# Side-chain swaps in a minibinder against a bacterial CdiA-CT RNase A domain

The target was a CdiA-CT RNase A domain-containing protein from Enterobacterales.

Target sequence: MKIWGHAIRGHVGKINAQLLARFEADPKIRASSTFTDMKTADWAIGNGVAANQDKISAFMAGSDTRIILNYESSTNIGRVIYKGQTKSIDSNKVVIVIDKDPLMPNGYRIQTAYPR

Starting binder sequence: QNEASLTPAERRQARRYIDEYDLPYDELKMVLEGMSYSPAMKSLLLRLILEQMAAEDARIARRRRRRRQ

In silico complex, binder last:
């Protein structure tokens, strides 16, 4: 498991009932999503970081301490249920939130990630 | 915060951010904690997202009414 496994565990390997339950627990969310499994999440996040190196470099040089990255995979990596719907749809889009973290070798960590 | 103090350029920047990221309220609020935007800019961004969510809720309600008819 990659070092971000704990940060994203709520978005990995969930079934539709679990995804739907999140809307009851938090009525302000507009989507509930899951990576297919941890292996897929690790692959998607790794590729997403690689694809966004220019944005990460600019982020590290600037004054913001948190940014959001988008990555569109060539294959589906998870499923999303949008508020008002009961069926999931496949997704190939990944959201990655990173924080500056001077304790990390590269100076940042994955705060959270999920399909969209 | 007083959104009236924002310049037209700042308002265009806010709209561009919303269009690019399209974050739900809870996620936008989380990300803004780490951003260097002014309080007025953050307030505008959160209001714009709430307006989009309200519009989305209205569309969902119309769909449910059509199904029951």
């Amino acid at each position: 498991m990659k070092i971000w496994g704990h940060a994203i565990r709520g978005h990995v390997g969930k079934i539709n009932a679990q995804l739907l339950a999140r809307f009851e627990a938090d009525p302000k969310i507009r989507a509930s999503s899951t990576f297919t499994d941890m292996k897929t999440a690790d692959w998607a996040i790794g590729n997403g970081v690689a694809a966004n190196q220019d944005k990460i470099s600019a982020f590290m040089a600037g004054s913001d301490t948190r940014i959001i990255l988008n990555y569109e995979s060539s294959t589906n990596i998870g499923r999303v249920i949008y508020k008002g719907q009961t069926k999931s749809i496949d997704s190939n889009k990944v959201v990655i939130v990173i924080d500056k973290d001077p304790l990390m070798p590269n100076g940042y960590r994955i705060q959270t990630a999920y399909p969209r | 915060q007083n959104e009236a103090s924002l310049t037209p350029a700042e308002r265009r920047q806010a709209r561009r951010y919303i269009d690019e990221y399209d974050l739900p309220y809870d996620e936008l609020k989380m990300v803004l904690e780490g951003m260097s935007y002014s309080p007025a800019m953050k307030s505008l961004l959160l209001r714009l997202i709430l307006e989009q969510m309200a519009a989305e809720d209205a569309r969902i309600a119309r769909r449910r009414r059509r199904r029951r008819q």

Every structure and every effect on binding described here was predicted by computer, not measured.

Round 1. The first swaps were P24D, in a binder loop, and M30F, in helix 2. Neither old residue had reliable contacts, because the starting design could not be placed confidently on the target. The short version: likely much better binding. Asp24 lay against the target's Ile29 and Arg30, hydrogen bonding to the latter's backbone. Phe30 rested on the target's Arg66 and Gln111, and its backbone hydrogen bonded to that arginine. A flat ring may suit these long side chains, though either swap could explain the gain. This became the best design so far.

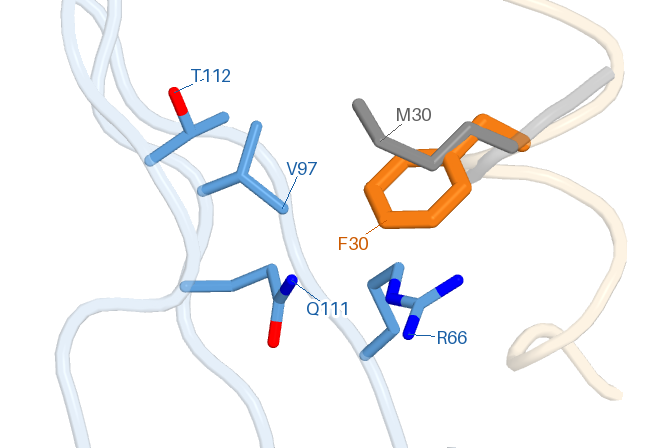
M30F near the target's Arg66, Val97 and Gln111, with the old side chain gray, the new one orange and target residues blue. Each close-up shows one of several predicted models, with close polar atoms joined by dashes; the text follows the consensus of the predictions, so the two can differ.

Round 2. E20R and V31E followed. In helix 1, Glu20 had a salt bridge to the target's Lys55 and a backbone hydrogen bond to its Asn70, while Val31 in helix 2 leaned on its Ile68. In silico, the pair lowered affinity sharply, and it was dropped. No dependable pose remained. Arginine may have repelled the lysine, and glutamate would have brought charge into a greasy contact.

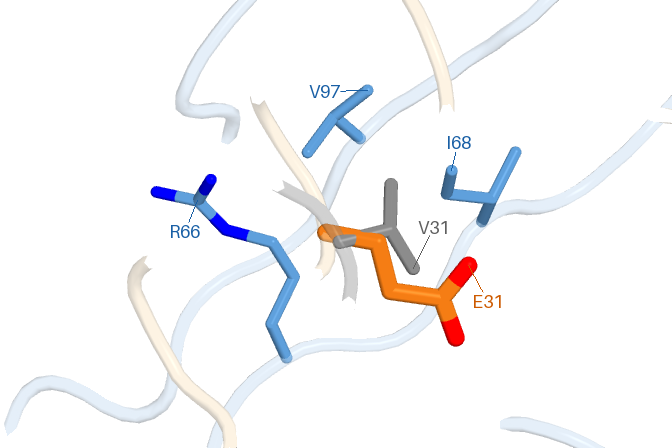
V31E with the target's Arg66, Ile68 and Val97.

Round 3. Next came Y21M and R67L. Tyr21, in helix 1, covered the target's Ile68, Leu69 and Asn70 and hydrogen bonded to the Ile68 backbone. Arg67, in helix 3, grazed the target's Gly84. Predicted binding was severely impaired, so neither swap was kept. Met21 only brushed the target's Ile68, Leu67 made no lasting contact, and the binder's Glu20 and Leu23 lost interactions too. New contacts at binder Tyr25 and Phe30 did not compensate. Losing tyrosine's broad ring and hydroxyl was the likelier cause.

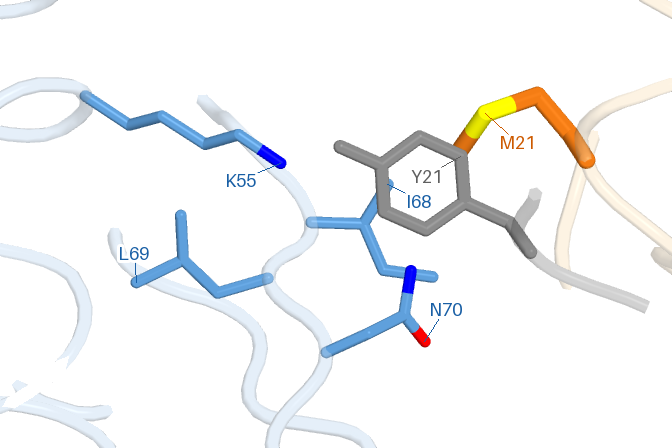
Y21M beside the target's Ile68, Leu69 and Asn70.

Round 4. D22Y was paired with V31I. Asp22, in the loop after helix 1, hydrogen bonded to the target's Tyr82 and met its Arg116 through packing and a backbone hydrogen bond. Val31 touched the target's Ile68. The variant showed better predicted binding and became the best design so far. Tyr22 kept the backbone bond and nestled among the target's Arg30, Tyr82 and Arg116, while Ile31 stayed on Ile68. Binder Asp26 gained a salt bridge to the target's Lys28, and binder Asp24 lost its hydrogen bond. Aromatic rings pack well against arginines, although the larger Ile31 may also have helped.

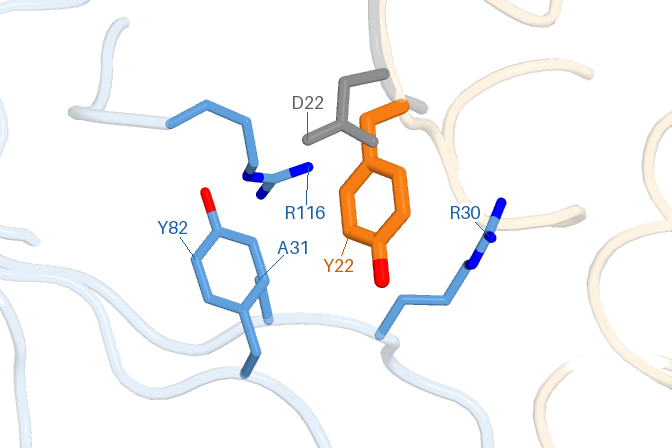
D22Y among the target's Arg30, Ala31, Tyr82 and Arg116.

Round 5. E27K and F30W both altered helix 2. Glu27 formed a salt bridge with the target's Arg116, and Phe30 lay across its Arg66 and Gln111. In short, binding was likely much worse, and the pair was discarded. The binder could no longer be placed reliably. Lysine probably turned attraction into repulsion, and tryptophan may have been too bulky.

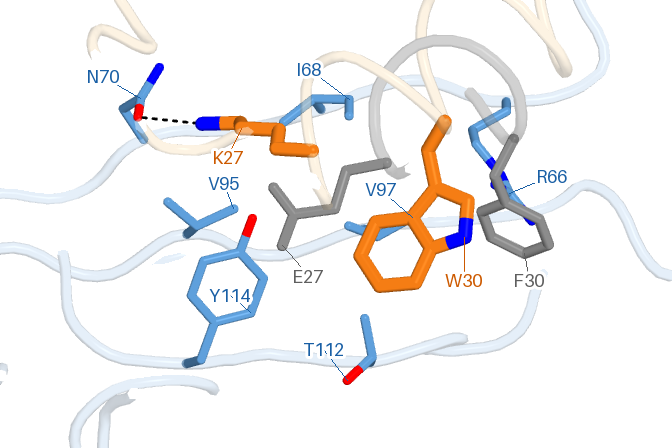
F30W and E27K, with target residues including Arg66, Ile68, Val97 and Tyr114.

Round 6. F30Q replaced the ring that sat on the target's Arg66 and Gln111, while E56D shortened a helix 3 glutamate paired with the target's Arg30. In silico, affinity fell steeply, and both swaps were set aside. Asp56 kept the salt bridge, but Gln30 hardly reached the target's Arg66, and binder Glu33 lost its bridge to that arginine. This suggested that the missing ring did most of the harm.

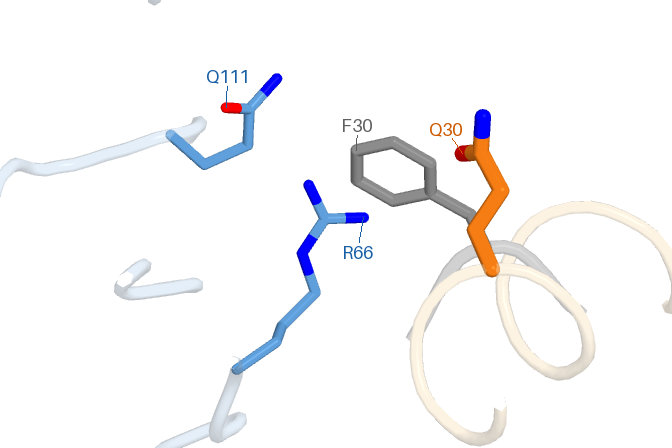
F30Q with the target's Arg66 and Gln111.

Round 7. E20V and E56I exchanged acids for branched hydrophobic residues. By now Glu20 only skimmed the target's Asn70, whereas Glu56 still paired with its Arg30. Modelled binding was badly impaired, and the swaps were not retained. No trustworthy pose emerged. Isoleucine could not supply the salt bridge, and both new residues favor helices less than glutamate does, so either may have contributed.

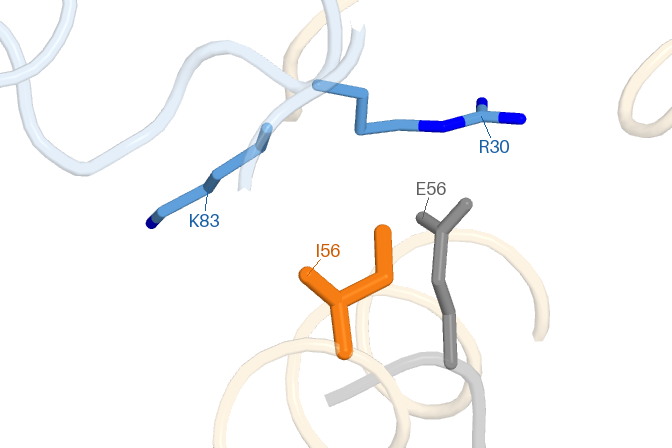
E56I near the target's Arg30 and Lys83.

Round 8. This round combined E27R and I60L. Glu27 was the partner of the target's Arg116, and Ile60, in helix 3, rested against its Lys83 and Gly84. The variant showed far poorer predicted binding and was dropped. Its placement was uncertain. As in round 5, a positive charge at binder position 27 plausibly opposed the target's arginine, though leucine's different shape could also have mattered.

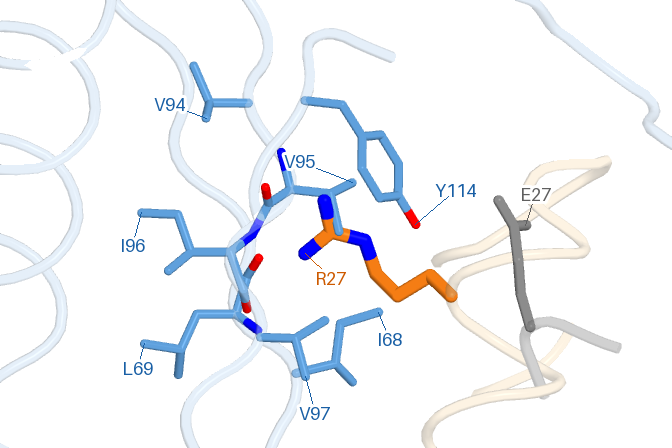
E27R laid onto the earlier design's pose, with target residues including Ile68, Val97 and Tyr114.

Round 9. E20L and M35H changed residues at the interface's edge. Glu20 grazed the target's Asn70, and Met35, in the loop after helix 2, brushed its Asp64 and Arg66. The short version: likely worse binding, so the best design so far stood. Leu20 remained marginal, while His35 settled against the target's Asp64 and hydrogen bonded to it. These contacts did not explain the decline.

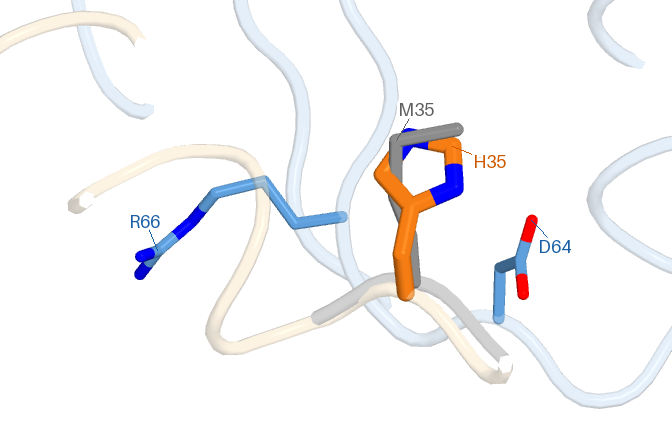
M35H beside the target's Asp64 and Arg66.

Round 10. Y17F removed the hydroxyl from a helix 1 ring touching the target's Ile68. L45M changed a helix 3 residue with no persistent target contact. In silico, the pair raised affinity, giving a new best design so far. Phe17 still met the target's Ile68, and Met45 stayed out of the interface. A less polar ring may have suited the isoleucine, but the unchanged contacts left the cause open.

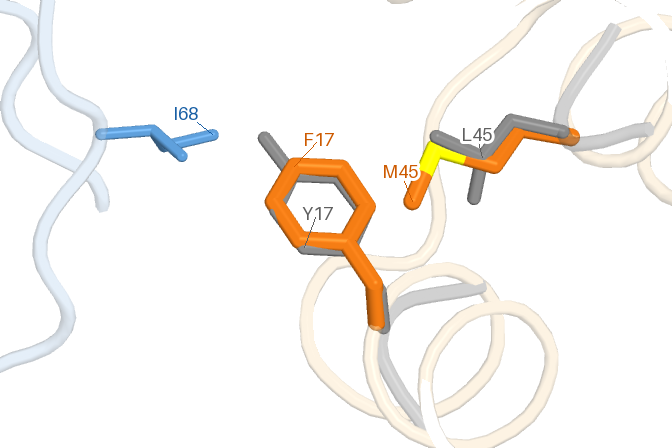
Y17F and L45M, with the target's Ile68.

Round 11. M35Q came with R62G. Met35 lightly touched the target's Asp64 and Arg66, while Arg62, in helix 3, had no regular partner on the target. Predicted binding was essentially preserved, and the swaps were not adopted. Gln35 hydrogen bonded to the backbone of the target's Arg66, binder Ile31 also reached that residue, and Gly62 remained uninvolved. An exposed hydrogen bond may add little because water offers similar ones.

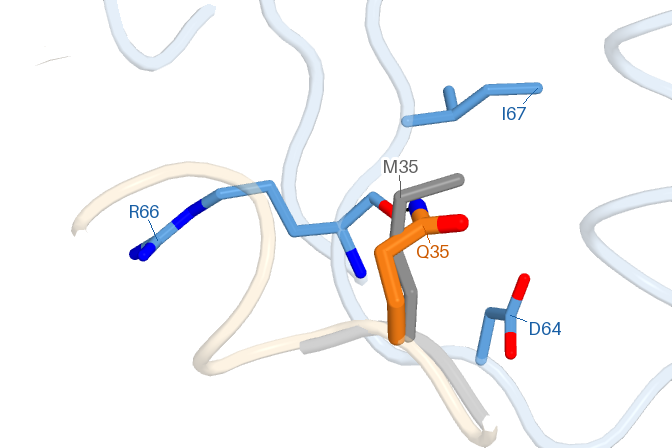
M35Q with the target's Asp64, Arg66 and Ile67.

Round 12. The swaps were E33K and M53Q. Glu33, in helix 2, formed a salt bridge with the target's Arg66, and Met53, in helix 3, lay along its Arg30. The variant showed poorer predicted binding and was discarded. Lys33 found no stable partner. Gln53 stayed on the target's Arg30, adding a backbone hydrogen bond, and binder Asp57 gained a salt bridge there, but binder Tyr22, Leu23 and Gln52 lost contacts. Both the charge reversal and this rearrangement may have been costly.

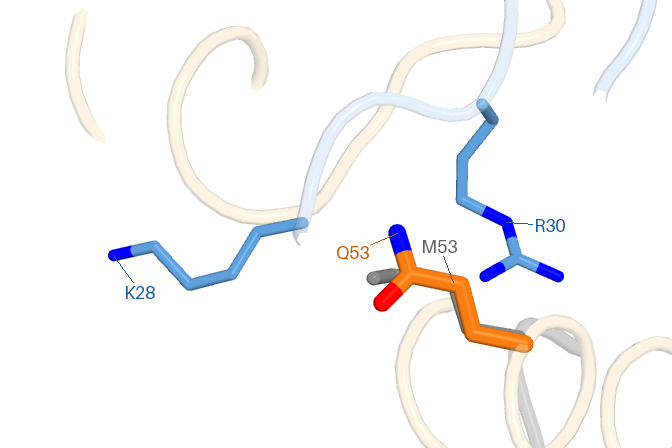
M53Q near the target's Lys28 and Arg30.

Round 13. G34N was tried with E56D. Gly34, in helix 2, made backbone-to-backbone hydrogen bonds with the target's Thr65 and Arg66, and Glu56 paired with its Arg30. In brief, binding was likely far worse, and neither swap survived. No reliable pose was found. Asp56 had managed the salt bridge in round 6, so the stronger suspect was asparagine crowding a close approach between backbones.

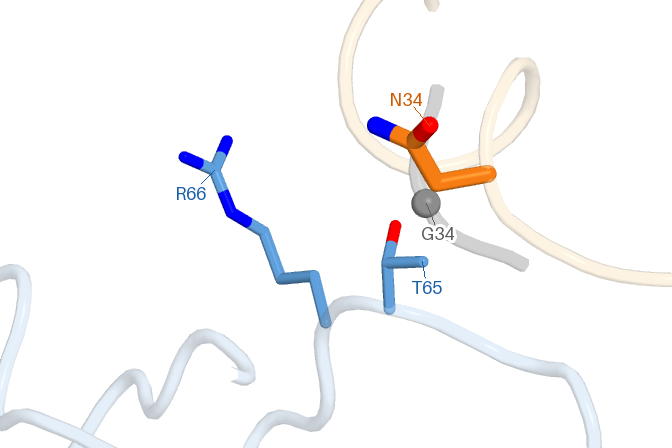
G34N beside the target's Thr65 and Arg66.

Round 14. F17R replaced the ring on the target's Ile68, and I60V trimmed the side chain on its Lys83 and Gly84. In silico, affinity dropped greatly, so the pair was rejected. Arg17 made no lasting contact, and Val60 reached only the target's Gly84. Binder Tyr21 and Leu23 lost interactions around the target's Ile68, although binder Ile31 gained one with Arg66. Charge probably disrupted the hydrophobic cluster, perhaps compounded by valine's shorter reach.

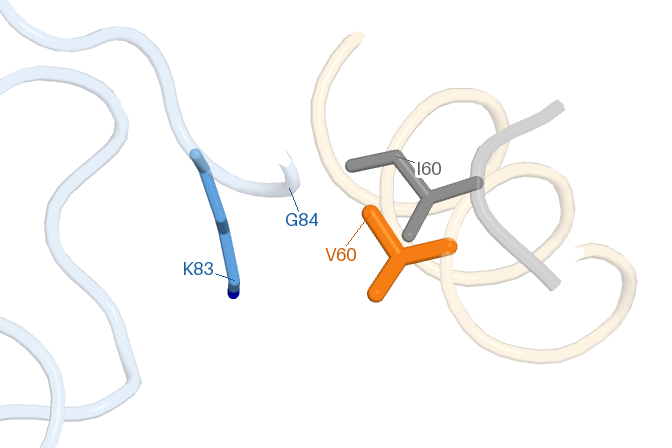
I60V with the target's Lys83 and Gly84.

Round 15. D26N and M35R came next. The binder's Asp26, in helix 2, now sat near the like-charged Asp26 of the target, and Met35 skimmed the target's Asp64 and Arg66. Computed binding was heavily impaired, and both swaps were dropped. The pose became unreliable. Any relief from repulsion may have been outweighed by a more positive binder facing a site rich in arginine and lysine.

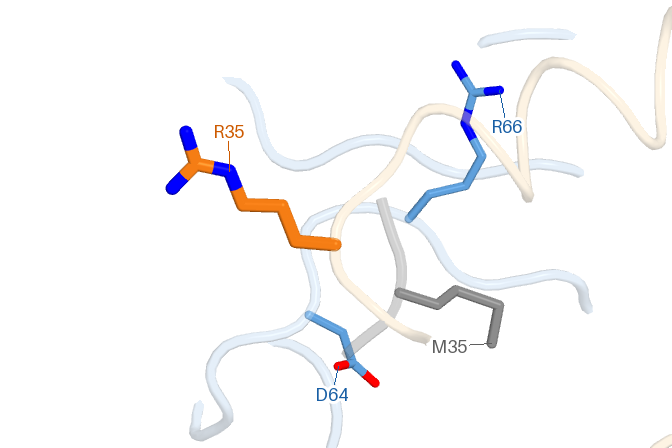
M35R near the target's Asp64 and Arg66.

Round 16. Q52M and I60S both changed helix 3. Gln52 hydrogen bonded to the target's Arg30, and Ile60 covered its Lys83 and Gly84. The variant showed weaker predicted binding and was not kept. Met52 only grazed the arginine, and Ser60 lost steady contact with the target. Methionine is a poor hydrogen bond partner and serine is small, so each probably gave something up.

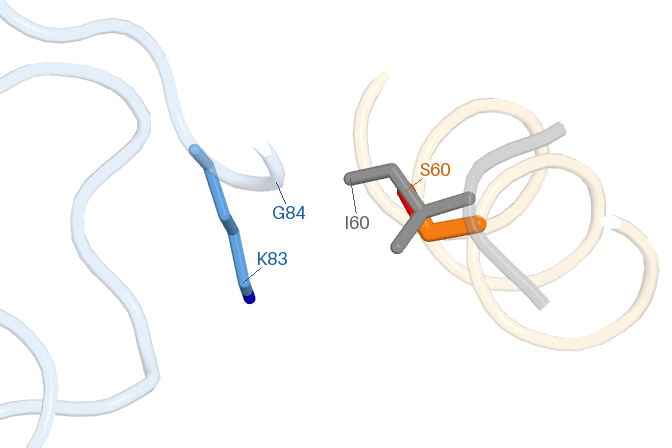
I60S beside the target's Lys83 and Gly84.

Round 17. E27Y and E33Y replaced the helix 2 glutamates that paired with the target's Arg116 and Arg66, respectively. The short version: likely much worse binding, leaving the best design so far in place. Tyr27 leaned on the target's Thr112 and Tyr114, Tyr33 had no consistent partner, and binder Tyr21 lost touch with the target's Leu69. The new packing apparently could not replace the salt bridges.

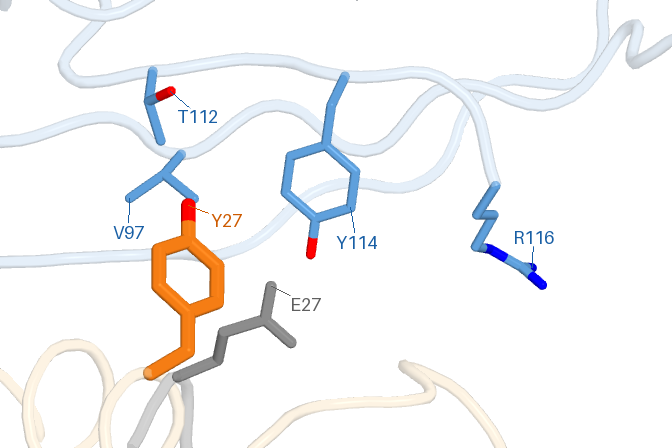
E27Y among the target's Val97, Thr112, Tyr114 and Arg116.

Round 18. N2D and Y22F altered loop residues. Asn2 had no sustained target contact, while Tyr22 sat among the target's Arg30, Tyr82 and Arg116, with a backbone hydrogen bond to the last. In silico, affinity hardly changed, and the swaps were not adopted. Asp2 stayed uninvolved. Phe22 kept the same neighbors and added the target's Ala31, but lacked the backbone bond. The ring seemed to matter more than its hydroxyl.

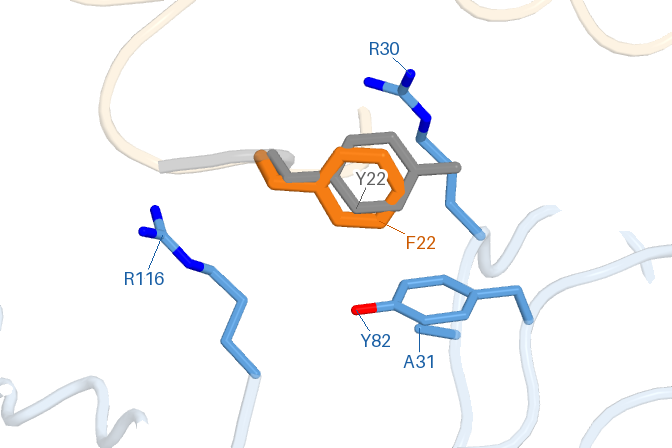
Y22F with the target's Arg30, Ala31, Tyr82 and Arg116.

The overall best design came from round 10 and carried Y17F, D22Y, P24D, M30F, V31I and L45M. It had a confidently modelled interface and far better predicted binding than the start.

Final binder sequence: QNEASLTPAERRQARRFIDEYYLDYDELKFILEGMSYSPAMKSLMLRLILEQMAAEDARIARRRRRRRQ

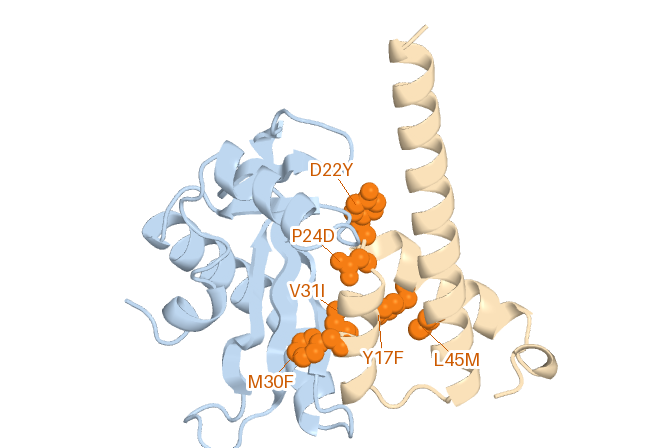
The final complex, with the target pale blue, the binder pale orange and side chains that differ from the start as orange spheres.

The predictions favored hydrophobic cover for the target's Ile68, supplied by binder Phe17, Tyr21, Leu23 and Ile31, with Tyr21 also hydrogen bonding to the target backbone. They favored rings against the target's arginines: tyrosine or phenylalanine at binder position 22, between Arg30 and Arg116, and phenylalanine at position 30, on Arg66. Acids completed the pattern, with binder Glu27, Glu33, Glu56 and Asp57 pairing with the target's Arg116, Arg66, Arg30 and Lys83, respectively. Binder Gln52 and Met53 also engaged the target's Arg30, Ile60 covered its Lys83 and Gly84, and Gly34 let the backbones meet.

Because swaps came in pairs, these preferences remain inferences. The predictions argued against adding positive charge at the interface, removing its salt bridges, putting charged residues beside the target's Ile68, enlarging binder Gly34, or giving up the rings at binder positions 21 and 30.